Biochemist: The target is a YqcC family protein from Anaerobiospirillum: MSKHHQHKKQHDRKAIAEHLQQLEDELHALELWGGSAKRPSDQVLAQLSPMGINEIEFHEWLEYVLVERFRELLEQELPLPDYMLVHTYAQEVYRGEWGKYRKLIGILQELDKLISIREAEQK

The starting design is an antibody Fv: VH: EVQLVQSGAEVKKPGSSVKVSCKASGYTFTVGLLHWVRQAPGQGLEWIGEIIPEKETTNYNQKFKDRATLTVDKSTSTAYMELSSLRSEDTAVYYCARDYNPIYSFNELGIWGQGTLVTVSS VL: DIQMTQSPSSVSASVGDRVTITCKASQGILIYVAWYQQKPGKSPKLLIYALSSLQSGVPSRFSDSGSGTDFTLTISSLQPEDFATYFCQQTLSLPLTFGGGTKVEIK

Co-folded model of the target and the binder:
């Protein structure tokens, strides 16, 4: 028995992990990856959401909230969220600089597609 | 500041319909999901359904699927819940709510409207 | 649907008491539970959410534990502002479902 198409209710966890690594690599290339030395405190990070995405730099939110949280879920073999729309927020943050951030935004678009498997129920 | 502001209390007759509004502010309305939850007096919480404003797609609790309709108006950042064929058992406070995280959904309802009391009596 | 069974339905306690509230899921939900506090006439307030190592703003006297089907919320030393009704919720799958609530009252 073989799979011949992607099932929208199952995450491609390998592809997600690969795109999280691509996101990290691009943040390094843009000189935006802060590492452990620049990590906000756990208290600051715990207070983010929904208003908190504006309380730190967007690239810090990507590193210390998005990448960190999703890698933790992958490592522990736990279910990921089934809906995300981050690339549109990135487009707004980098308005006027889309040339410089084109690759970053593209990686986020692919992550949004890979994460967003939530389907409408048939009536 | 992030807010969900709901329409006012309503008194309805059995068999009629009610439409409750939920106006969102302080964030980009199309990013994230909105949920509707109700609470009968002195009772627990019951999920009615959700709407994804960006796609305008919905999921309903099976209990309500034949009577509930969730919609949005993106131009006014407002969500609506309509419940038809009202019964006395539908007397409850109706809430709109959204995920704590504005970007991805873990179904953790961190932002709530103030609630709308709907009373159904003959 | 995943049914959430919460107990006790009420507890009478004094300021300073340790209060434990339990919630049981009808099937495994891993760690995907959230806890809410609700005061009379107010909307529910999210207290604790799954996988949030980033939690703050909730007083340290609140903690949760559990995995699989059995979950607890503990208030280590009850304060006057903690007299409220508490709900658990499974966050894993639709439909979202809540426990029946636990009312914490002044003894």
């Amino acid at each position: 028995m073989s799979k011949h198409h992607q099932h929208k209710k199952q995450h491609d966890r390998k592809a997600i992990a690969e795109h999280l690594q691509q996101l990290e690599d691009e943040l390094h290339a843009l000189e935006l990856w802060g590492g452990s030395a620049k990590r906000p405190s756990d208290q600051v990070l715990a207070q983010l959401s929904p208003m908190g995405i504006n309380e730190i730099e967007f690239h810090e939110w990507l590193e210390y909230v998005l990448v960190e949280r999703f890698r933790e879920l992958l490592e522990q073999e736990l279910p990921l969220p089934d809906y995300m729309l981050v690339h549109t927020y990135a487009q707004e943050v980098y308005r006027g600089e889309w040339g410089k951030y084109r690759k970053l935004i593209g990686i986020l678009q692919e992550l949004d597609k890979l994460i967003s498997i939530r389907e409408a129920e048939q009536k | 500041e992030v807010q969900l502001v709901q329409s006012g209390a309503e008194v309805k007759k059995p068999g009629s319909s009610v439409k409750v509004s939920c106006k969102a502010s302080g964030y980009t309305f199309t990013v994230g999901l909105l949920h509707w939850v109700r609470q009968a007096p002195g009772q627990g919480l019951e999920w009615i359904g959700e709407i994804i404003p960006e796609k305008e797609t919905t999921n309903y609790n099976q209990k309500f699927k034949d009577r509930a309709t969730l919609t949005v108006d993106k131009s006014t950042s407002t969500a609506y819940m309509e419940l038809s064929s009202l019964r006395s058992e539908d007397t409850a406070v109706y809430y709109c709510a959204r995920d704590y995280n504005p970007i991805y959904s873990f179904n953790e309802l961190g932002i709530w409207g103030q609630g709308t009391l709907v009373t159904v009596s003959s | 649907d995943i049914q959430m069974t919460q107990s006790p339905s009420s507890v009478s306690a004094s300021v300073g008491d340790r209060v434990t509230i339990t919630c049981k899921a009808s099937q495994g939900i891993l760690i995907y539970v959230a806890w809410y506090q609700q005061k009379p006439g107010k909307s529910p307030k999210l207290l604790i959410y799954a996988l949030s190592s980033l939690q703050s703003g909730v007083p340290s006297r609140f903690s949760d534990s559990g995995s699989g089907t059995d979950f607890t919320l503990t208030i280590s030393s009850l304060q006057p502002e903690d007299f409220a009704t508490y709900f658990c919720q499974q966050t894993l799958s639709l439909p979202l479902t809540f426990g029946g609530g636990t009312k914490v009252e002044i003894k």

How does it sit?

Structural biologist: All structures and binding effects here are computed with a model, not measured. Numbering is sequential along each chain; binder residues carry VH or VL, and the rest are the target's.

CDR-H3 lies on a largely hydrophobic surface, with VH Ile103 and VH Tyr104 both against Trp61. VH Glu50 forms a salt bridge with Arg118, while CDR-L1 covers Leu78 and Pro79. This is our first reference, meaning the best design so far.

Biochemist: What does VH Y104K do?

Structural biologist: The tyrosine rests against Trp61, Leu66, Phe70, Pro81 and Met84. With lysine, predicted affinity decreases sharply. No reliable pose emerges, plausibly because burying a charge among those nonpolar residues is costly.

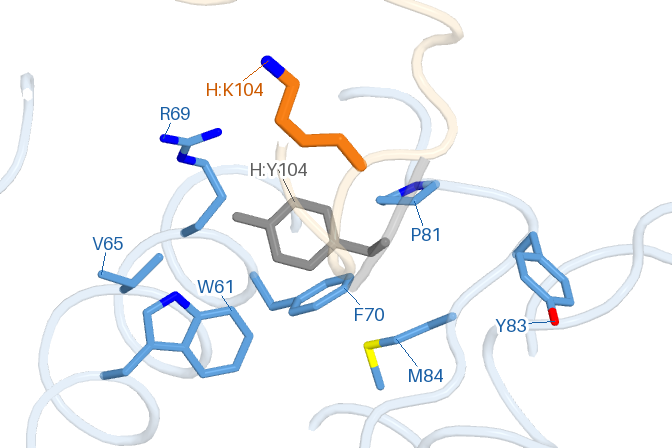
VH Y104K near Trp61, Phe70 and Met84, with the old side chain gray, the new one orange and target residues blue. Here and below, any dashes link polar atoms that lie close in one sampled model; the text goes by what most predictions agree on, which may be fewer bonds.

Biochemist: And VH I103F?

Structural biologist: The isoleucine touches Ile53, Trp61, Val86 and Tyr89, with a backbone hydrogen bond to Leu85. Predicted binding is much stronger, and this becomes the reference. Phenylalanine keeps the same partners, so its larger ring probably fills the space more fully.

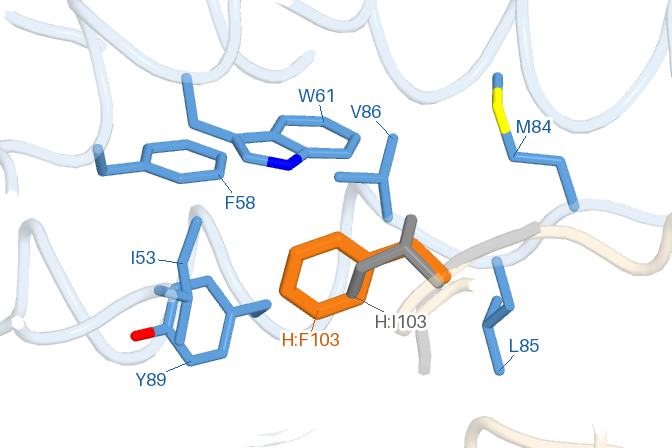
VH I103F among Ile53, Trp61, Val86 and Tyr89.

Biochemist: What about VH S105R with VL L92F?

Structural biologist: The serine hydrogen-bonds to Arg118 and the Tyr83 backbone; the leucine touches Pro79. Predicted affinity decreases. The new arginine pairs with Asp82, but VH Glu50 loses its salt bridge to Arg118 and VL Phe92 finds no lasting partner. Either loss could outweigh the gain.

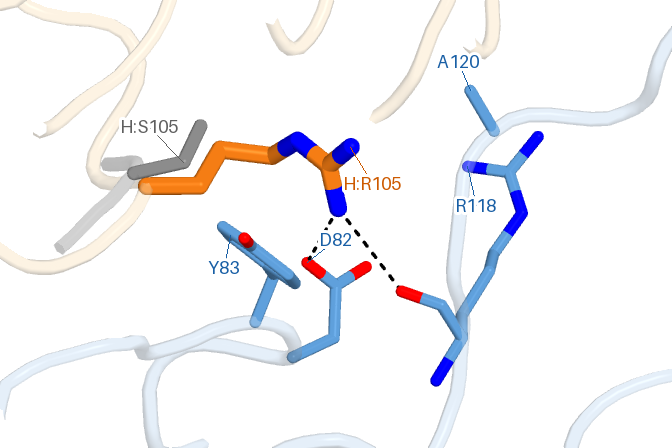
VH S105R beside Asp82, Tyr83 and Arg118.

Biochemist: Suppose VH T58R accompanies VH Y104K?

Structural biologist: The threonine shares a backbone hydrogen bond with Glu121, and the tyrosine occupies its hydrophobic site. Predicted binding is far weaker. Again the complex cannot be placed with confidence, and the lysine alone is probably enough to explain that.

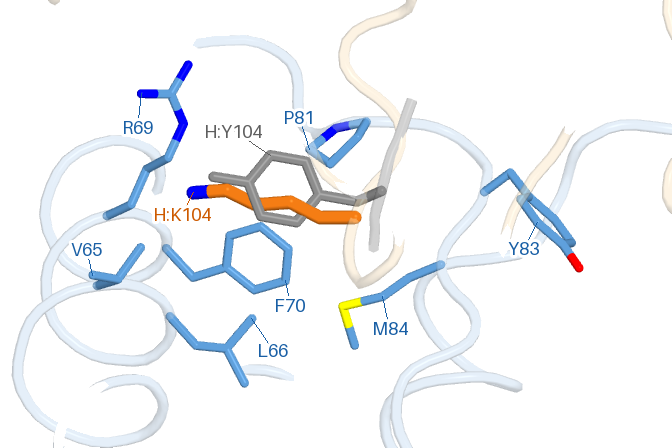
VH Y104K near Leu66, Phe70, Pro81 and Met84.

Biochemist: How about VH T57I and S105N with VL L51D and L54D?

Structural biologist: VH Thr57 touches Ala120, VH Ser105 bonds to Tyr83 and Arg118, VL Leu51 meets Leu73, and VL Leu54 grazes Glu72. Predicted affinity decreases greatly. The isoleucine keeps Ala120, but the asparagine trades Arg118 for Asp82, and neither aspartate holds a contact. Losing the Arg118 bond and the Leu73 packing may both matter.

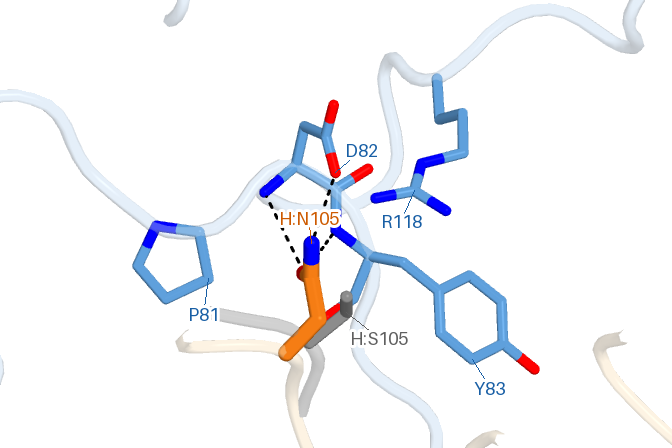
VH S105N with Pro81, Asp82, Tyr83 and Arg118.

Biochemist: And VH T58A, N101S, F106L and E108G?

Structural biologist: The threonine bonds to Glu121 through its backbone. The other three engage Arg69: asparagine by a hydrogen bond, glutamate by a salt bridge, and phenylalanine by packing that extends to Leu73 and Pro81. Predicted binding is much weaker. The backbone bond survives, but all three release Arg69 and the leucine retains only Pro81. The smaller residues probably cannot reach.

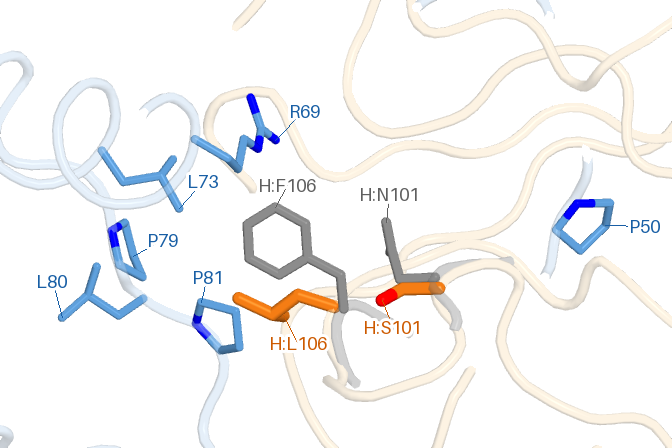
VH F106L and N101S near Pro50, Arg69, Leu73 and Pro81.

Biochemist: What happens with VH V31I and L33I?

Structural biologist: In CDR-H1, the valine only brushes Tyr83, Leu85 and Thr88, while the leucine contacts Tyr83 and Arg118. Predicted affinity increases, so both mutations join the reference. VH Ile33 keeps those partners, and VH Ile31 settles against Leu85 and Tyr89. Its extra carbon may close a gap, though neither mutation is assessed alone.

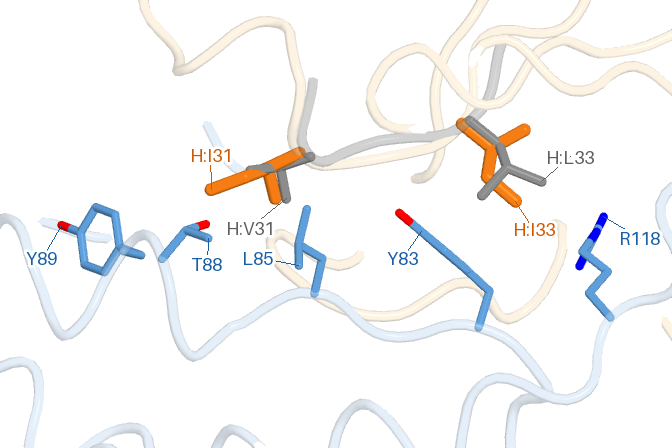
VH V31I and L33I with Tyr83, Leu85, Tyr89 and Arg118.

Biochemist: What of VL L30Y?

Structural biologist: The leucine lies on Leu78 and Pro79. Predicted binding is about the same, and the reference stands. Tyrosine covers the same pair, suggesting that either side chain supplies enough nonpolar surface.

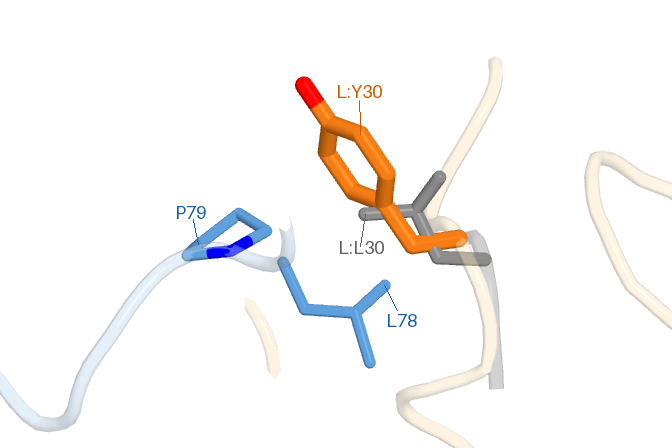
VL L30Y beside Leu78 and Pro79.

Biochemist: And VH I31F with Y100A?

Structural biologist: The isoleucine touches Leu85 and Tyr89; the tyrosine meets Leu48 and Ser49 and bonds to the Ala46 and Leu48 backbones. Predicted affinity hardly moves, so neither mutation is kept. Phenylalanine adds Thr88, while alanine merely skims Pro50. A gain and a loss may cancel, or both may be unimportant.

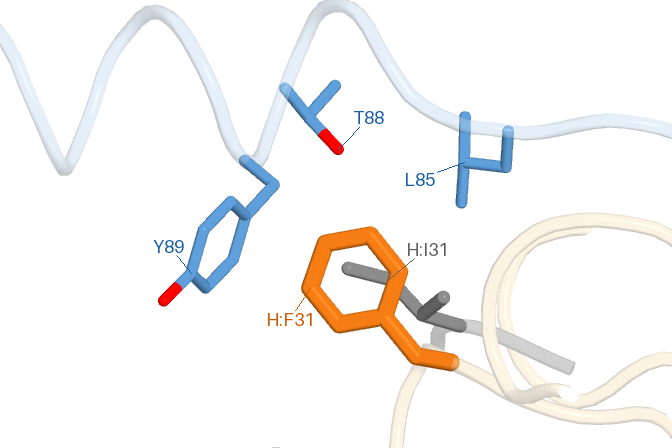
VH I31F near Leu85, Thr88 and Tyr89.

Biochemist: How does VH E54D fare with VL Y32F, L51N and S56R?

Structural biologist: In that order, the original residues contact Leu85, Pro79, Arg69 and Gln47. Predicted binding is weaker. The aspartate keeps Leu85 and the arginine adds a salt bridge to Glu55, but the asparagine scarcely reaches Arg69. VL Phe32, lacking the hydroxyl, loses a hydrogen bond to the Pro79 backbone, which may be part of the cost.

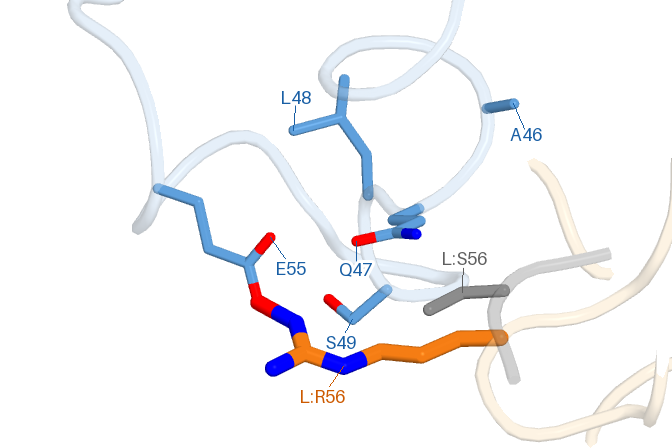
VL S56R near Gln47 and Glu55.

Biochemist: What does VL L94Y do?

Structural biologist: This CDR-L3 leucine makes only glancing contact with Arg118. Predicted affinity decreases steeply. Tyrosine hydrogen-bonds to Arg118, but VH Ser105 and VH Ile33 lose their hold on it. The new bond seems to disrupt a more favorable arrangement around that arginine.

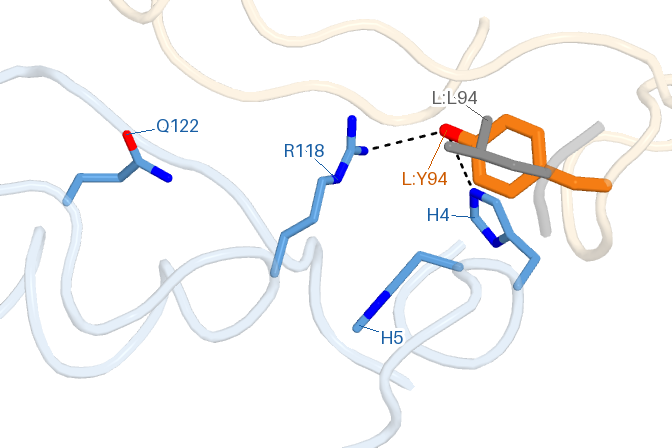
VL L94Y with His4, His5, Arg118 and Gln122.

Biochemist: And VH K55E?

Structural biologist: The lysine has no consistent target partner. Predicted binding is essentially unchanged, so the reference stays. Glutamate only grazes Tyr83, and the position is probably too peripheral for its charge to matter.

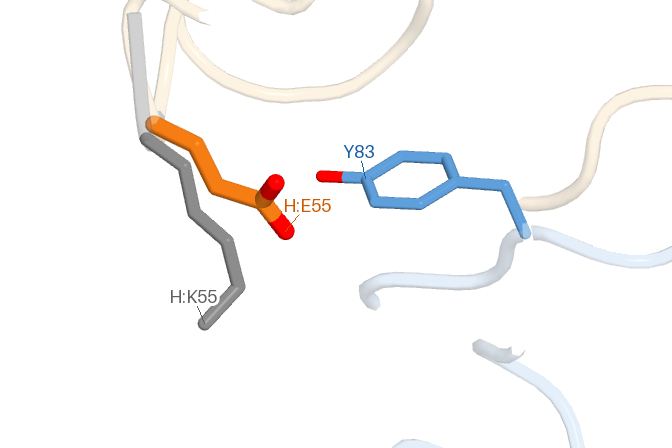
VH K55E near Tyr83.

Biochemist: What about VH T28I, D99E and Y104I with VL L30Y?

Structural biologist: The threonine has no stable contact, the aspartate brushes Pro50, and the leucine covers Leu78 and Pro79. VH Tyr104 meets Trp61, Phe70, Pro81 and Met84. Predicted affinity increases, and all four mutations enter the reference.

VH Ile28 reaches Tyr89, VH Glu99 lightly touches Arg118, and the other two keep their partners. VH position 104 therefore seems to need hydrophobic character more than a ring. VL L30Y is neutral by itself in the earlier design, which points toward the VH mutations without singling one out.

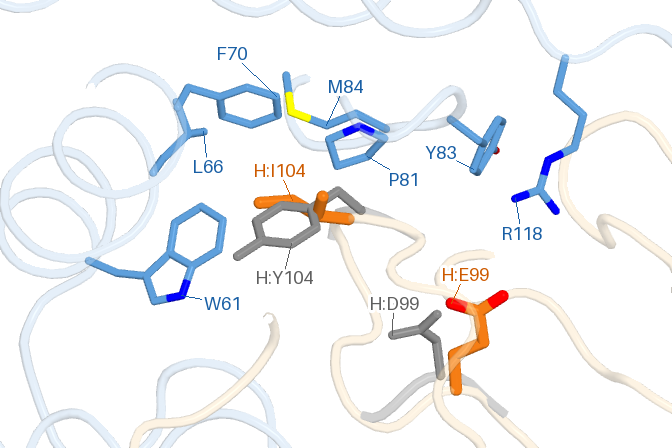
VH Y104I and D99E with Trp61, Phe70, Met84 and Arg118.

Biochemist: And VH F103H, S105T and I111R with VL S53T?

Structural biologist: The phenylalanine lies against Gly52, Trp61, Val86 and Tyr89, and VH Ser105 bonds to Tyr83 and Arg118. The isoleucine has no regular partner, and VL Ser53 skims Arg69. Predicted binding is weaker. Histidine keeps Tyr89 and finds Met51 but leaves Trp61 and Val86, while VH Thr105 loses the Arg118 bond. The other two make no lasting contact. The more polar ring or the missing bond could be responsible.

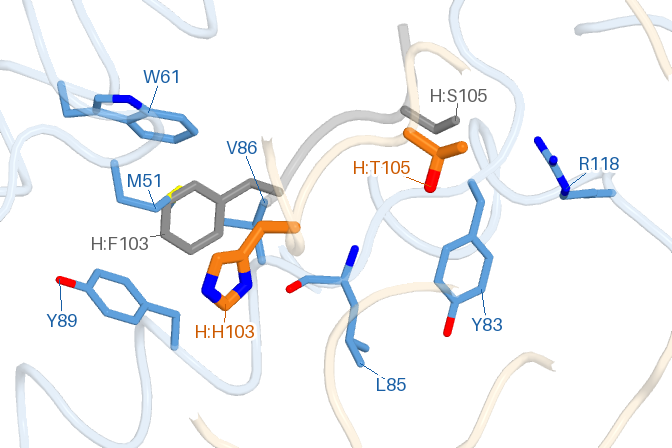
VH F103H and S105T near Trp61, Tyr83, Tyr89 and Arg118.

Biochemist: What happens with VH G26R?

Structural biologist: The glycine does not engage the target. Predicted affinity holds level, and the mutation is left out. Arginine finds no partner either, presumably because it sits too far away.

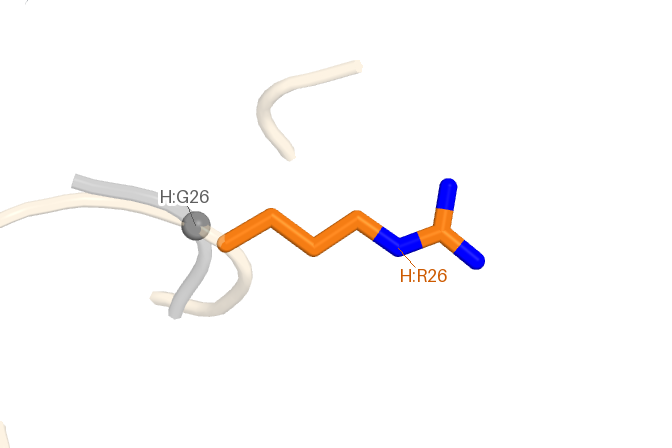
VH G26R, with no target residue close enough to draw.

Biochemist: How about VH R98V?

Structural biologist: The arginine hydrogen-bonds to the Pro50 backbone. Predicted binding is similar, leaving the reference in place. Valine loses that bond and just brushes Met51. Either the bond contributes little, or new packing, such as VH Tyr27 on Met51, compensates.

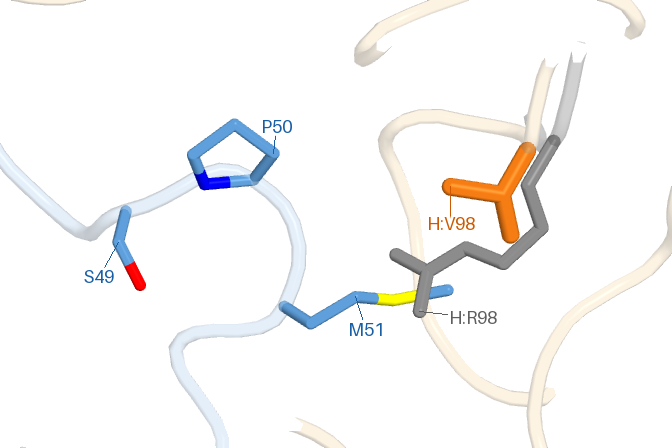
VH R98V beside Ser49, Pro50 and Met51.

Biochemist: And VH F103Y?

Structural biologist: The phenylalanine contacts Gly52, Trp61, Val86 and Tyr89. There is no clear change in predicted affinity, so it stays. With tyrosine the pose shifts, and the ring exchanges Gly52 and Trp61 for Met51 and Leu85. The site apparently accommodates the hydroxyl by rearranging.

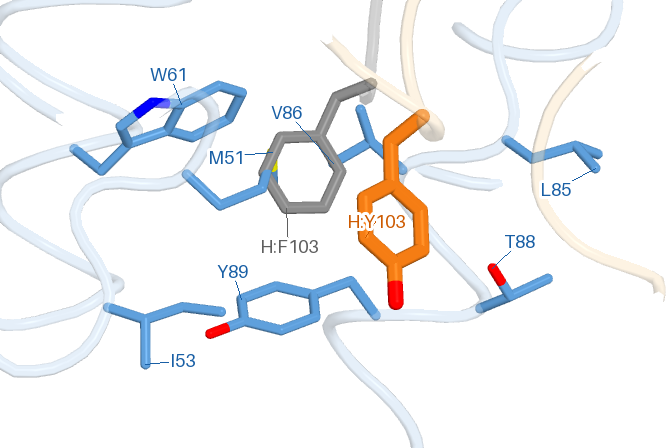
VH F103Y among Met51, Trp61, Leu85, Val86 and Tyr89.

Biochemist: Which design is best overall?

Structural biologist: The one carrying VH T28I, V31I, L33I, D99E, I103F and Y104I, plus VL L30Y. Its predicted binding is far stronger than the starting design's, and its interface is modelled with confidence.

Its sequence is: VH: EVQLVQSGAEVKKPGSSVKVSCKASGYIFTIGILHWVRQAPGQGLEWIGEIIPEKETTNYNQKFKDRATLTVDKSTSTAYMELSSLRSEDTAVYYCAREYNPFISFNELGIWGQGTLVTVSS VL: DIQMTQSPSSVSASVGDRVTITCKASQGIYIYVAWYQQKPGKSPKLLIYALSSLQSGVPSRFSDSGSGTDFTLTISSLQPEDFATYFCQQTLSLPLTFGGGTKVEIK

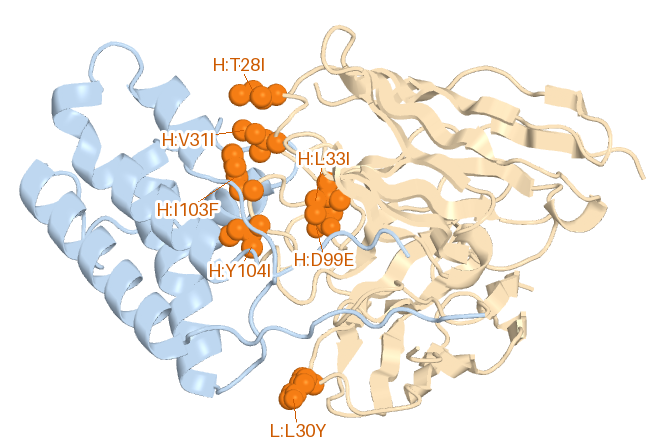
The whole final complex, with the target pale blue, the binder pale orange and side chains that differ from the start as orange spheres.

Biochemist: So what does this target want from a binder?

Structural biologist: The predictions favor a hydrophobic CDR-H3 tip. That means phenylalanine or tyrosine at VH 103, against Val86 and Tyr89, and isoleucine or tyrosine at VH 104, against Trp61, Phe70 and Met84. Nonpolar side chains at VH 28 and 31 appear to extend the packing around Tyr89. Leucine or tyrosine at VL 30 covers Leu78 and Pro79, with VL Tyr32 bonding to the Pro79 backbone.

They also favor preserving the polar network that VH Glu50, Ser105 and Asn107 form around the target's Arg118. Every design replacing that serine has weaker predicted binding, although each carries other mutations too.

They disfavor lysine at VH 104, tyrosine at VL 94, and the design that shrinks VH 101, 106 and 108 together. Charge changes at VH 26 and 55 make little predicted difference, and a new salt bridge or hydrogen bond seems a poor trade when it disturbs the network around Arg118.